Client: The target is DNA ligase (ATP) from Paenibacillus, possibly just one domain of it.

Target sequence: MKIKNFKTIDAIILGYRTEPQFGLVLGLHFKTVRYKPVGIVEFGFRVDDKRAFLEIAKQIQTRIDKKTYWIEPMLCCQIQYLERTDQHQLRTTIFKGFLFDKDPENCYWTY

Starting nanobody: QVQLVESGGGLVQPGRSLRLSCAASGYTLPKGPMAWYRQAPGKQRELVASIFKRDLTFYADSVKGRFTISRDNGKNTVYLQMNSLKPEDTAVYYCNVNFKKYWGQGTQVTVSS

Consultant: All structures and binding effects here are model predictions, and none is an experimental finding.

Client: The first trial is Leu56Gly in CDR2, numbering each chain sequentially rather than by an antibody scheme. The leucine rests against target Met74. Sort the mutation into one of three bins: stronger binder, weaker binder, or no change.

Consultant: Weaker binder, by prediction, so the starting design remains the running best. No reliable pose emerges. Glycine has no side chain to cover Met74 and may also loosen the loop.

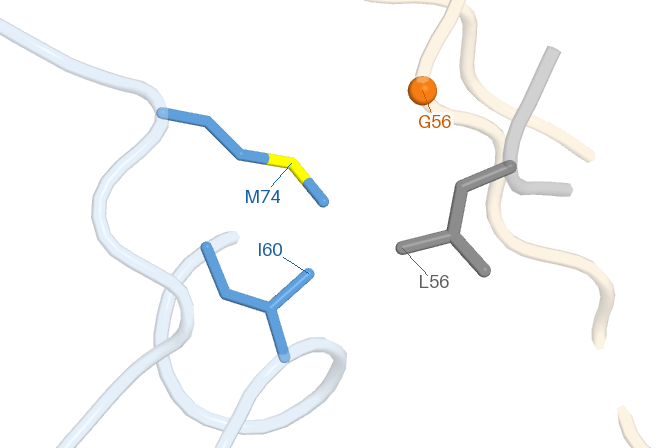
Leu56Gly near target Ile60 and Met74, with the old side chain in gray, the new residue in orange and target residues in blue. In every panel, a dashed line is a polar contact in that particular model; the discussion ignores those that don't recur across predictions.

Client: Binder Phe52, also in CDR2, lies against target Ile56, Gln59, Ile60 and Met74. Tell me whether Phe52Leu improves affinity.

Consultant: No, predicted affinity drops, and Phe52 stays. The complex is too uncertain to assign contacts. Leucine is hydrophobic too, so this mostly nonpolar patch probably needs the breadth of the ring.

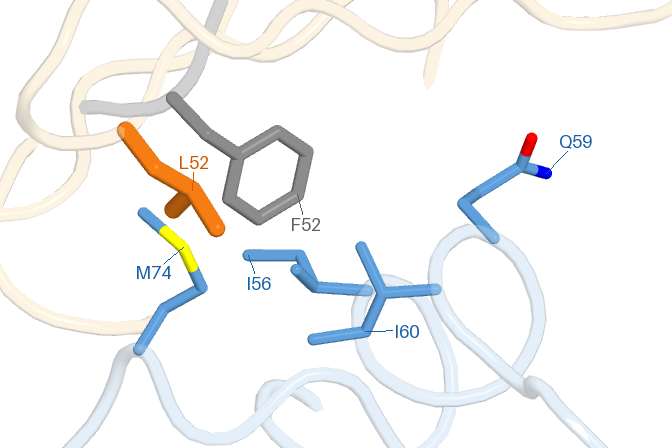
Phe52Leu with target Ile56, Gln59, Ile60 and Met74.

Client: In CDR3, Asn98 touches target Phe100. Briefly: Asn98Trp and binding?

Consultant: Essentially no predicted effect, so it is not adopted. Tryptophan reaches target Ala52, Phe53, Ile56, Leu75 and Phe100, but binder Phe99 loses its hold on target Ile56 and Leu75. The new ring seems largely to take over surface its neighbour already covers.

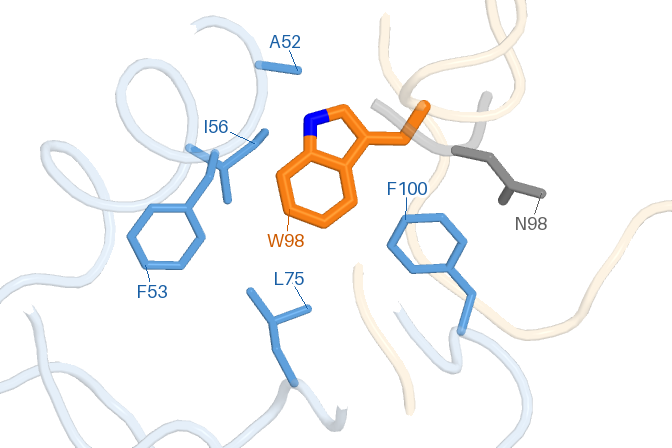
Asn98Trp among target Ala52, Phe53, Ile56, Leu75 and Phe100.

Client: Gly32 in CDR1 only grazes target Phe100. Could Gly32Phe weaken the interaction?

Consultant: Yes, it is predicted to, and glycine stays. No convincing bound arrangement appears. There may be no room for a ring, or the loop may need glycine's backbone freedom.

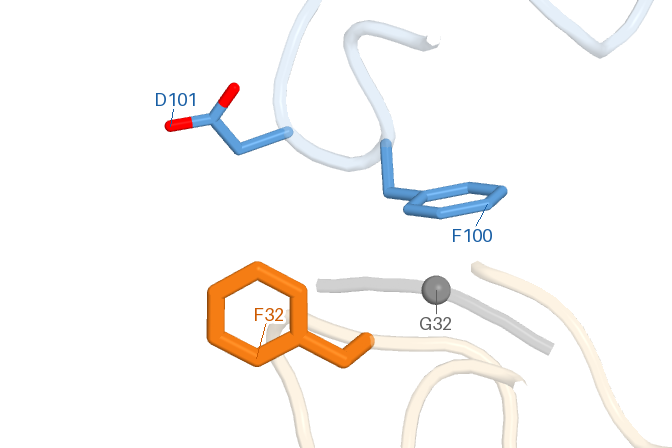
Gly32Phe beside target Phe100 and Asp101.

Client: Back to binder Asn98 and its contact with target Phe100. Where does Asn98Pro belong: stronger binder, weaker binder, or no change?

Consultant: Stronger binder, as modelled, and this becomes the running best. Proline sits against target Ile56 instead of Phe100. Tryptophan reaches Ile56 too without benefit, so the gain may come from stiffening CDR3, or from adding a compact nonpolar contact that leaves binder Phe99 undisturbed.

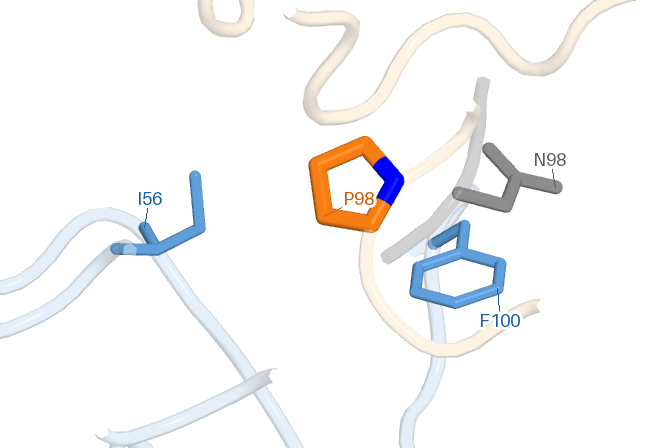
Asn98Pro with target Ile56 and Phe100.

Client: Lys53 in CDR2 hydrogen-bonds to the backbone of target Asp101 and leans on target Lys102 and Asp103. Does Lys53Arg improve affinity?

Consultant: Yes, computed affinity improves, and the mutation joins Asn98Pro in the running best. Arginine keeps the hydrogen bond and the Asp103 contact but leaves Lys102. The backbone of binder Lys31 now also bonds to target Asp101, and binder Val97 meets target Phe100. Arginine's broader charged tip may seat the binder better against this acidic loop.

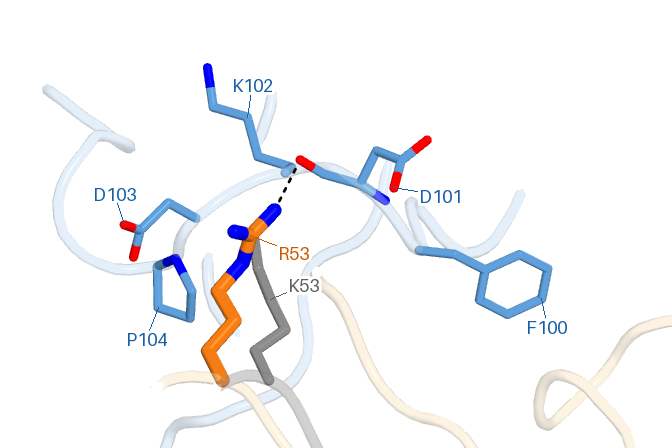
Lys53Arg alongside the target loop from Phe100 to Pro104.

Client: The binder's Lys100, in CDR3, lies against the target's Phe100. In brief: Lys100Tyr and binding?

Consultant: No real effect is predicted, so lysine stays. Tyrosine finds no lasting contact with the target, which suggests that the lysine's contact contributes little.

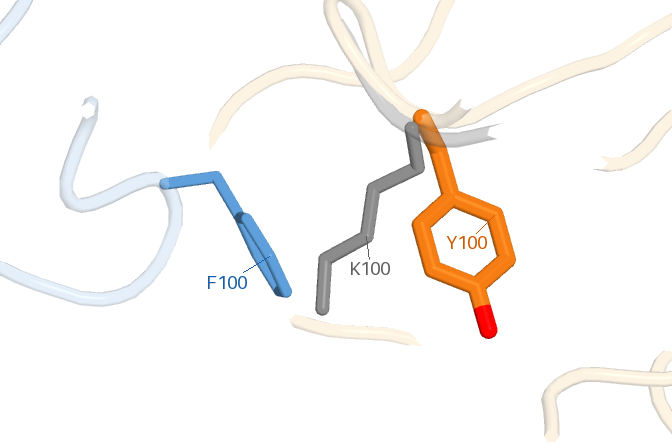
Binder mutation Lys100Tyr and target Phe100.

Client: Pro30 in CDR1 just brushes target Asp101. Could Pro30Ser weaken the interaction?

Consultant: Yes, weaker binding is expected, and proline is retained. Serine has no steady partner on the target. Binder Lys31 also loses its backbone bond to target Asp101, and binder Val97 comes off target Phe100. Proline's rigid ring probably helps indirectly, by holding CDR1 in shape.

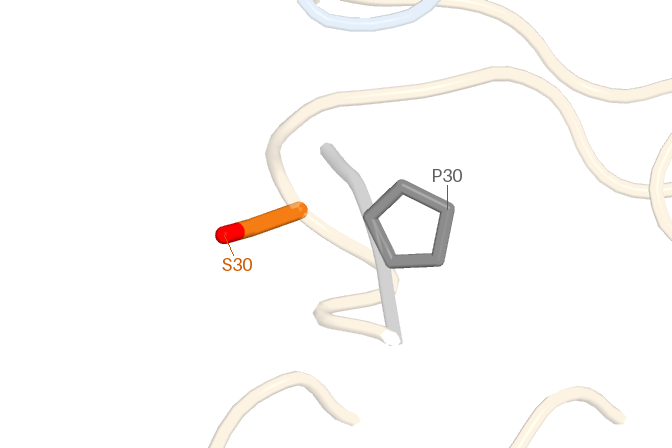
Pro30Ser, with the old binder overlaid on the new pose and no target residue near enough to draw.

Client: Ser50 in CDR2 hydrogen-bonds to target Gln59. Classify Ser50His: stronger binder, weaker binder, or no change.

Consultant: Weaker binder in the predictions, so the running best stands. Histidine presses on target Ile56 and Gln59 without that bond. Binder Gly32 gains a backbone-to-backbone bond with target Phe100, and binder Pro33 meets target Leu75. However, binder Leu47, Phe58 and Val97 lose target Ile56, Glu72 and Phe100, respectively. The ring appears to cost a useful polar contact and shift the fit.

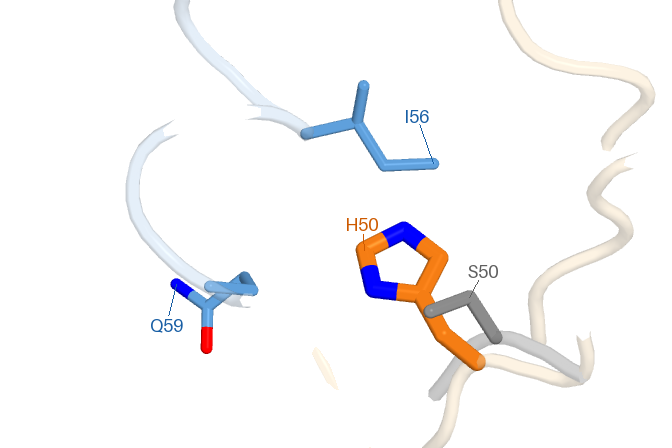
Ser50His next to target Ile56 and Gln59.

Client: Ser50Trp replaces that same serine, with its bond to target Gln59. Tell me whether affinity improves.

Consultant: No, predicted affinity drops sharply, and serine stays. Tryptophan contacts target Ile56, Ile60 and Met74, and binder Pro33 gains target Phe100. But the Gln59 bond goes, and binder Lys31, Leu47 and Phe52 lose target Asp101, Ile56 and Ile60, respectively. The larger ring fares worse than histidine, which suggests crowding of the patch that binder Phe52 occupies.

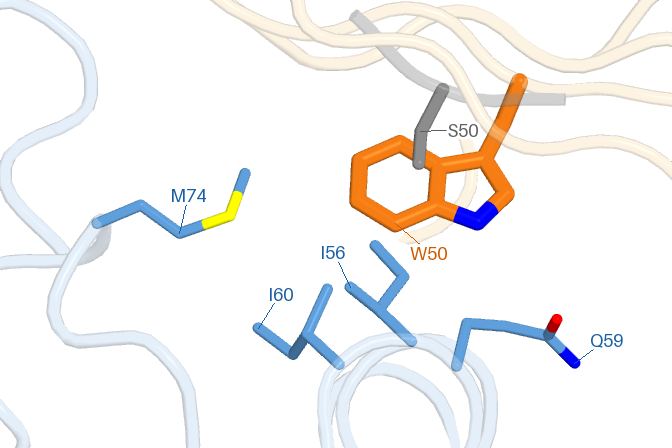
Ser50Trp with target Ile56, Gln59, Ile60 and Met74.

Client: In the running best, Pro33 of CDR1 only skims target Leu75 and Phe100. Briefly: Pro33Leu and binding?

Consultant: About the same, as computed, so it is not carried forward. Leucine settles on target Ile56 and Phe100. Binder Pro30 and Gly32 also engage target Phe100, and binder Arg53 bonds to the backbone of target Lys102. Meanwhile, binder Phe58 loses target Glu72, and binder Phe99 loses target Leu75. The gains and losses plausibly cancel.

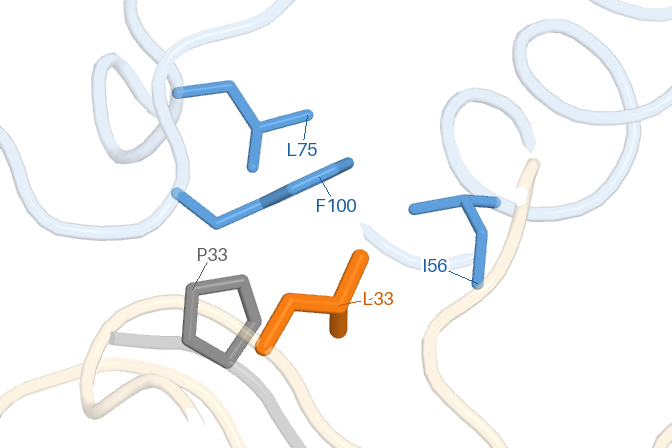
Pro33Leu near target Ile56, Leu75 and Phe100.

Client: Binder Leu56 still rests on target Met74. Could Leu56Arg weaken the interaction?

Consultant: Unlikely; it is predicted to strengthen it, and it enters the running best beside Asn98Pro and Lys53Arg. Arginine keeps the Met74 contact and adds a salt bridge to target Glu72. Its hydrocarbon stem probably does leucine's job, which glycine cannot, while its positive tip reaches the acid.

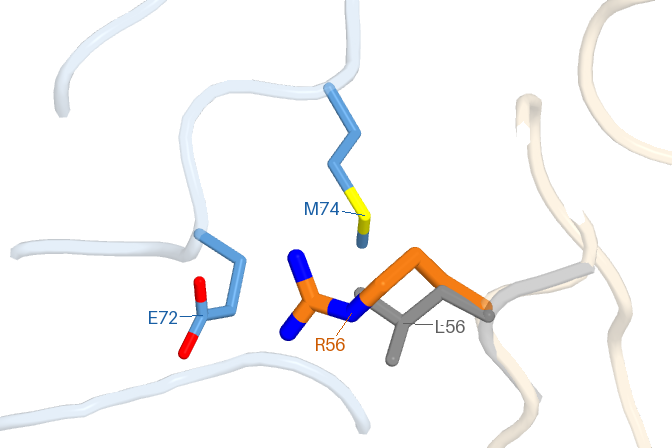
Leu56Arg with target Glu72 and Met74.

Client: Binder Arg53 bonds to the backbone of target Asp101 and touches target Asp103. Which bin takes Arg53Glu: stronger binder, weaker binder, or no change?

Consultant: A far weaker binder, by prediction, so arginine remains. Glutamate still touches Asp103, putting negative charges close together, and the backbone bond disappears. Binder Leu47 also loses target Glu55, and binder Val97 loses target Phe100. Repulsion and the missing hydrogen-bond donor are the likely causes, since lysine and arginine avoid both.

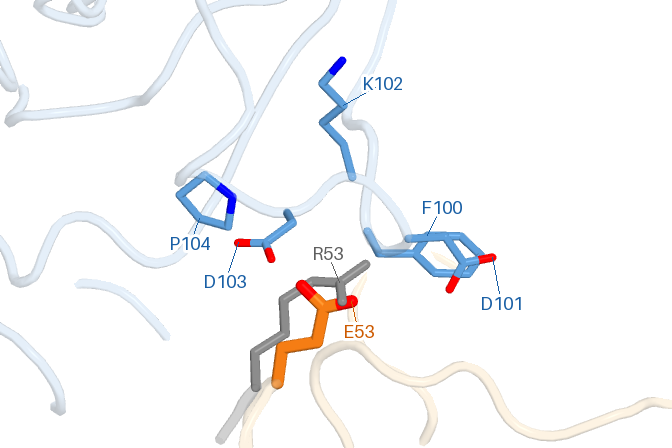
Arg53Glu alongside target residues Phe100 through Pro104.

Client: Binder Tyr59, in CDR2, makes only glancing contact with target Gln59. Does Tyr59Leu improve affinity?

Consultant: No, modelled affinity is steady, and tyrosine stays. Leucine is just as marginal against Gln59, so this side chain seems to matter little at the interface.

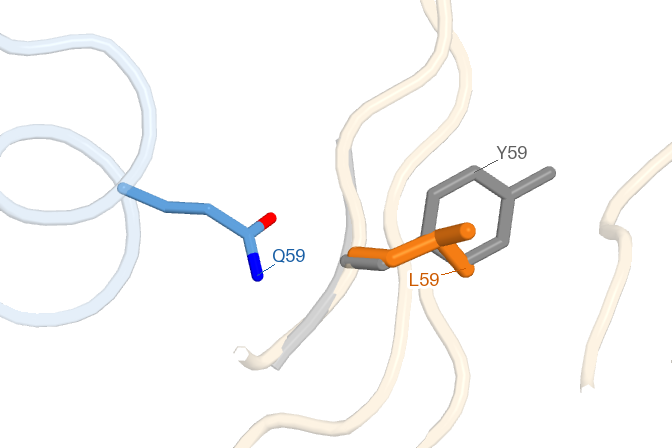
Binder mutation Tyr59Leu and target Gln59.

Client: Its neighbour Phe58 spans target Gln59, Ile60, Glu72 and Met74. In short: Phe58Ala and binding?

Consultant: Little or no predicted effect, and the running best keeps Phe58. Alanine retains only Gln59, while binder Ser50 loses its hydrogen bond and binder Val97 leaves target Phe100. In exchange, the backbone of binder Leu47 bonds to target Gln59, and binder Pro33 and Arg53 meet target Phe100 and Lys102, respectively. That may compensate, though the contacts do not fully explain why losing the ring costs so little.

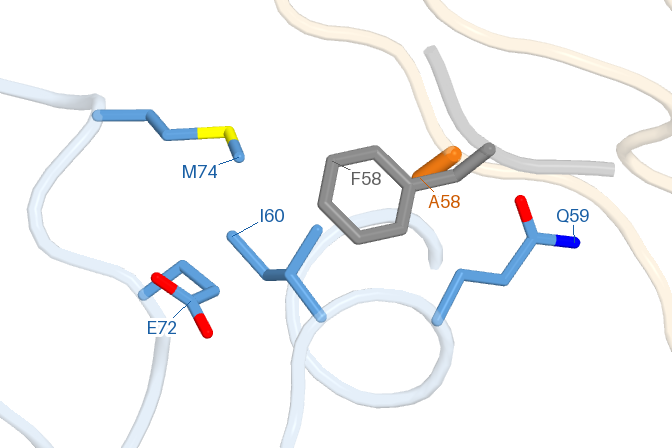
Phe58Ala with target Gln59, Ile60, Glu72 and Met74.

Client: Lys100Tyr comes up again, now with Arg56 in the binder. The lysine still touches target Phe100. Could the mutation weaken the interaction here?

Consultant: Unlikely; binding is expected to stay similar, and lysine is kept. This time tyrosine does lie against target Phe100, but pairing the rings apparently offers no advantage over lysine's long chain.

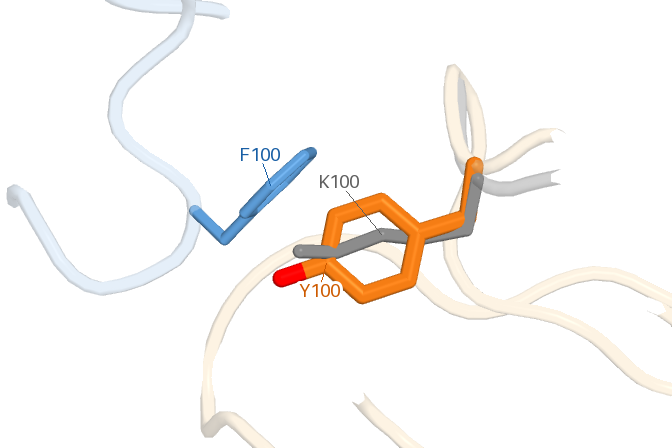
Lys100Tyr in the binder, shown with target Phe100.

Client: Which design is best overall?

Consultant: The one carrying Lys53Arg, Leu56Arg and Asn98Pro. It is predicted to bind far better than the start, with moderate confidence in the modelled interface.

Final sequence: QVQLVESGGGLVQPGRSLRLSCAASGYTLPKGPMAWYRQAPGKQRELVASIFRRDRTFYADSVKGRFTISRDNGKNTVYLQMNSLKPEDTAVYYCNVPFKKYWGQGTQVTVSS

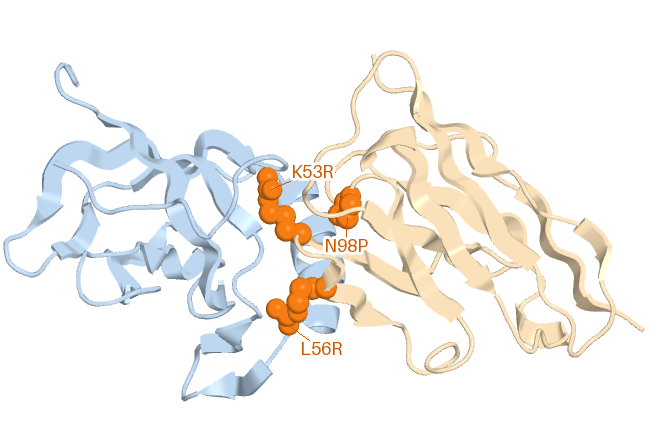
The whole final complex, with the target in pale blue, the binder in pale orange and side chains that differ from the start as orange spheres.

Client: What does this target want from a binder?

Consultant: The predictions favor a nonpolar centre bordered by positive charges. In the centre, binder Phe52 covers target Ile56, Ile60, Met74 and Leu75, and a compact proline at binder position 98 adds to the cover on target Ile56. Binder Phe99, never mutated here, spreads across target Ala52, Phe53, Ile56, Leu75, Phe98 and Phe100. Binder position 50 does best with the small serine, bonded to target Gln59.

At the edge, they favor arginine at binder position 53, facing target Asp101 and Asp103, and at 56, facing target Glu72 and Met74. Binder Arg54 and Lys101 form modelled salt bridges with target Asp103 and Asp48, respectively, though no trial tests them.

In the binder, the predictions argue against an acid at 53, bulky rings at 32 or 50, shrinking Phe52, stripping the side chain from 56, and swapping Pro30 for serine. Extra contact alone is not enough: tryptophan at 98 and leucine at 33 touch more of the target, but other residues lose contacts and predicted binding stays level.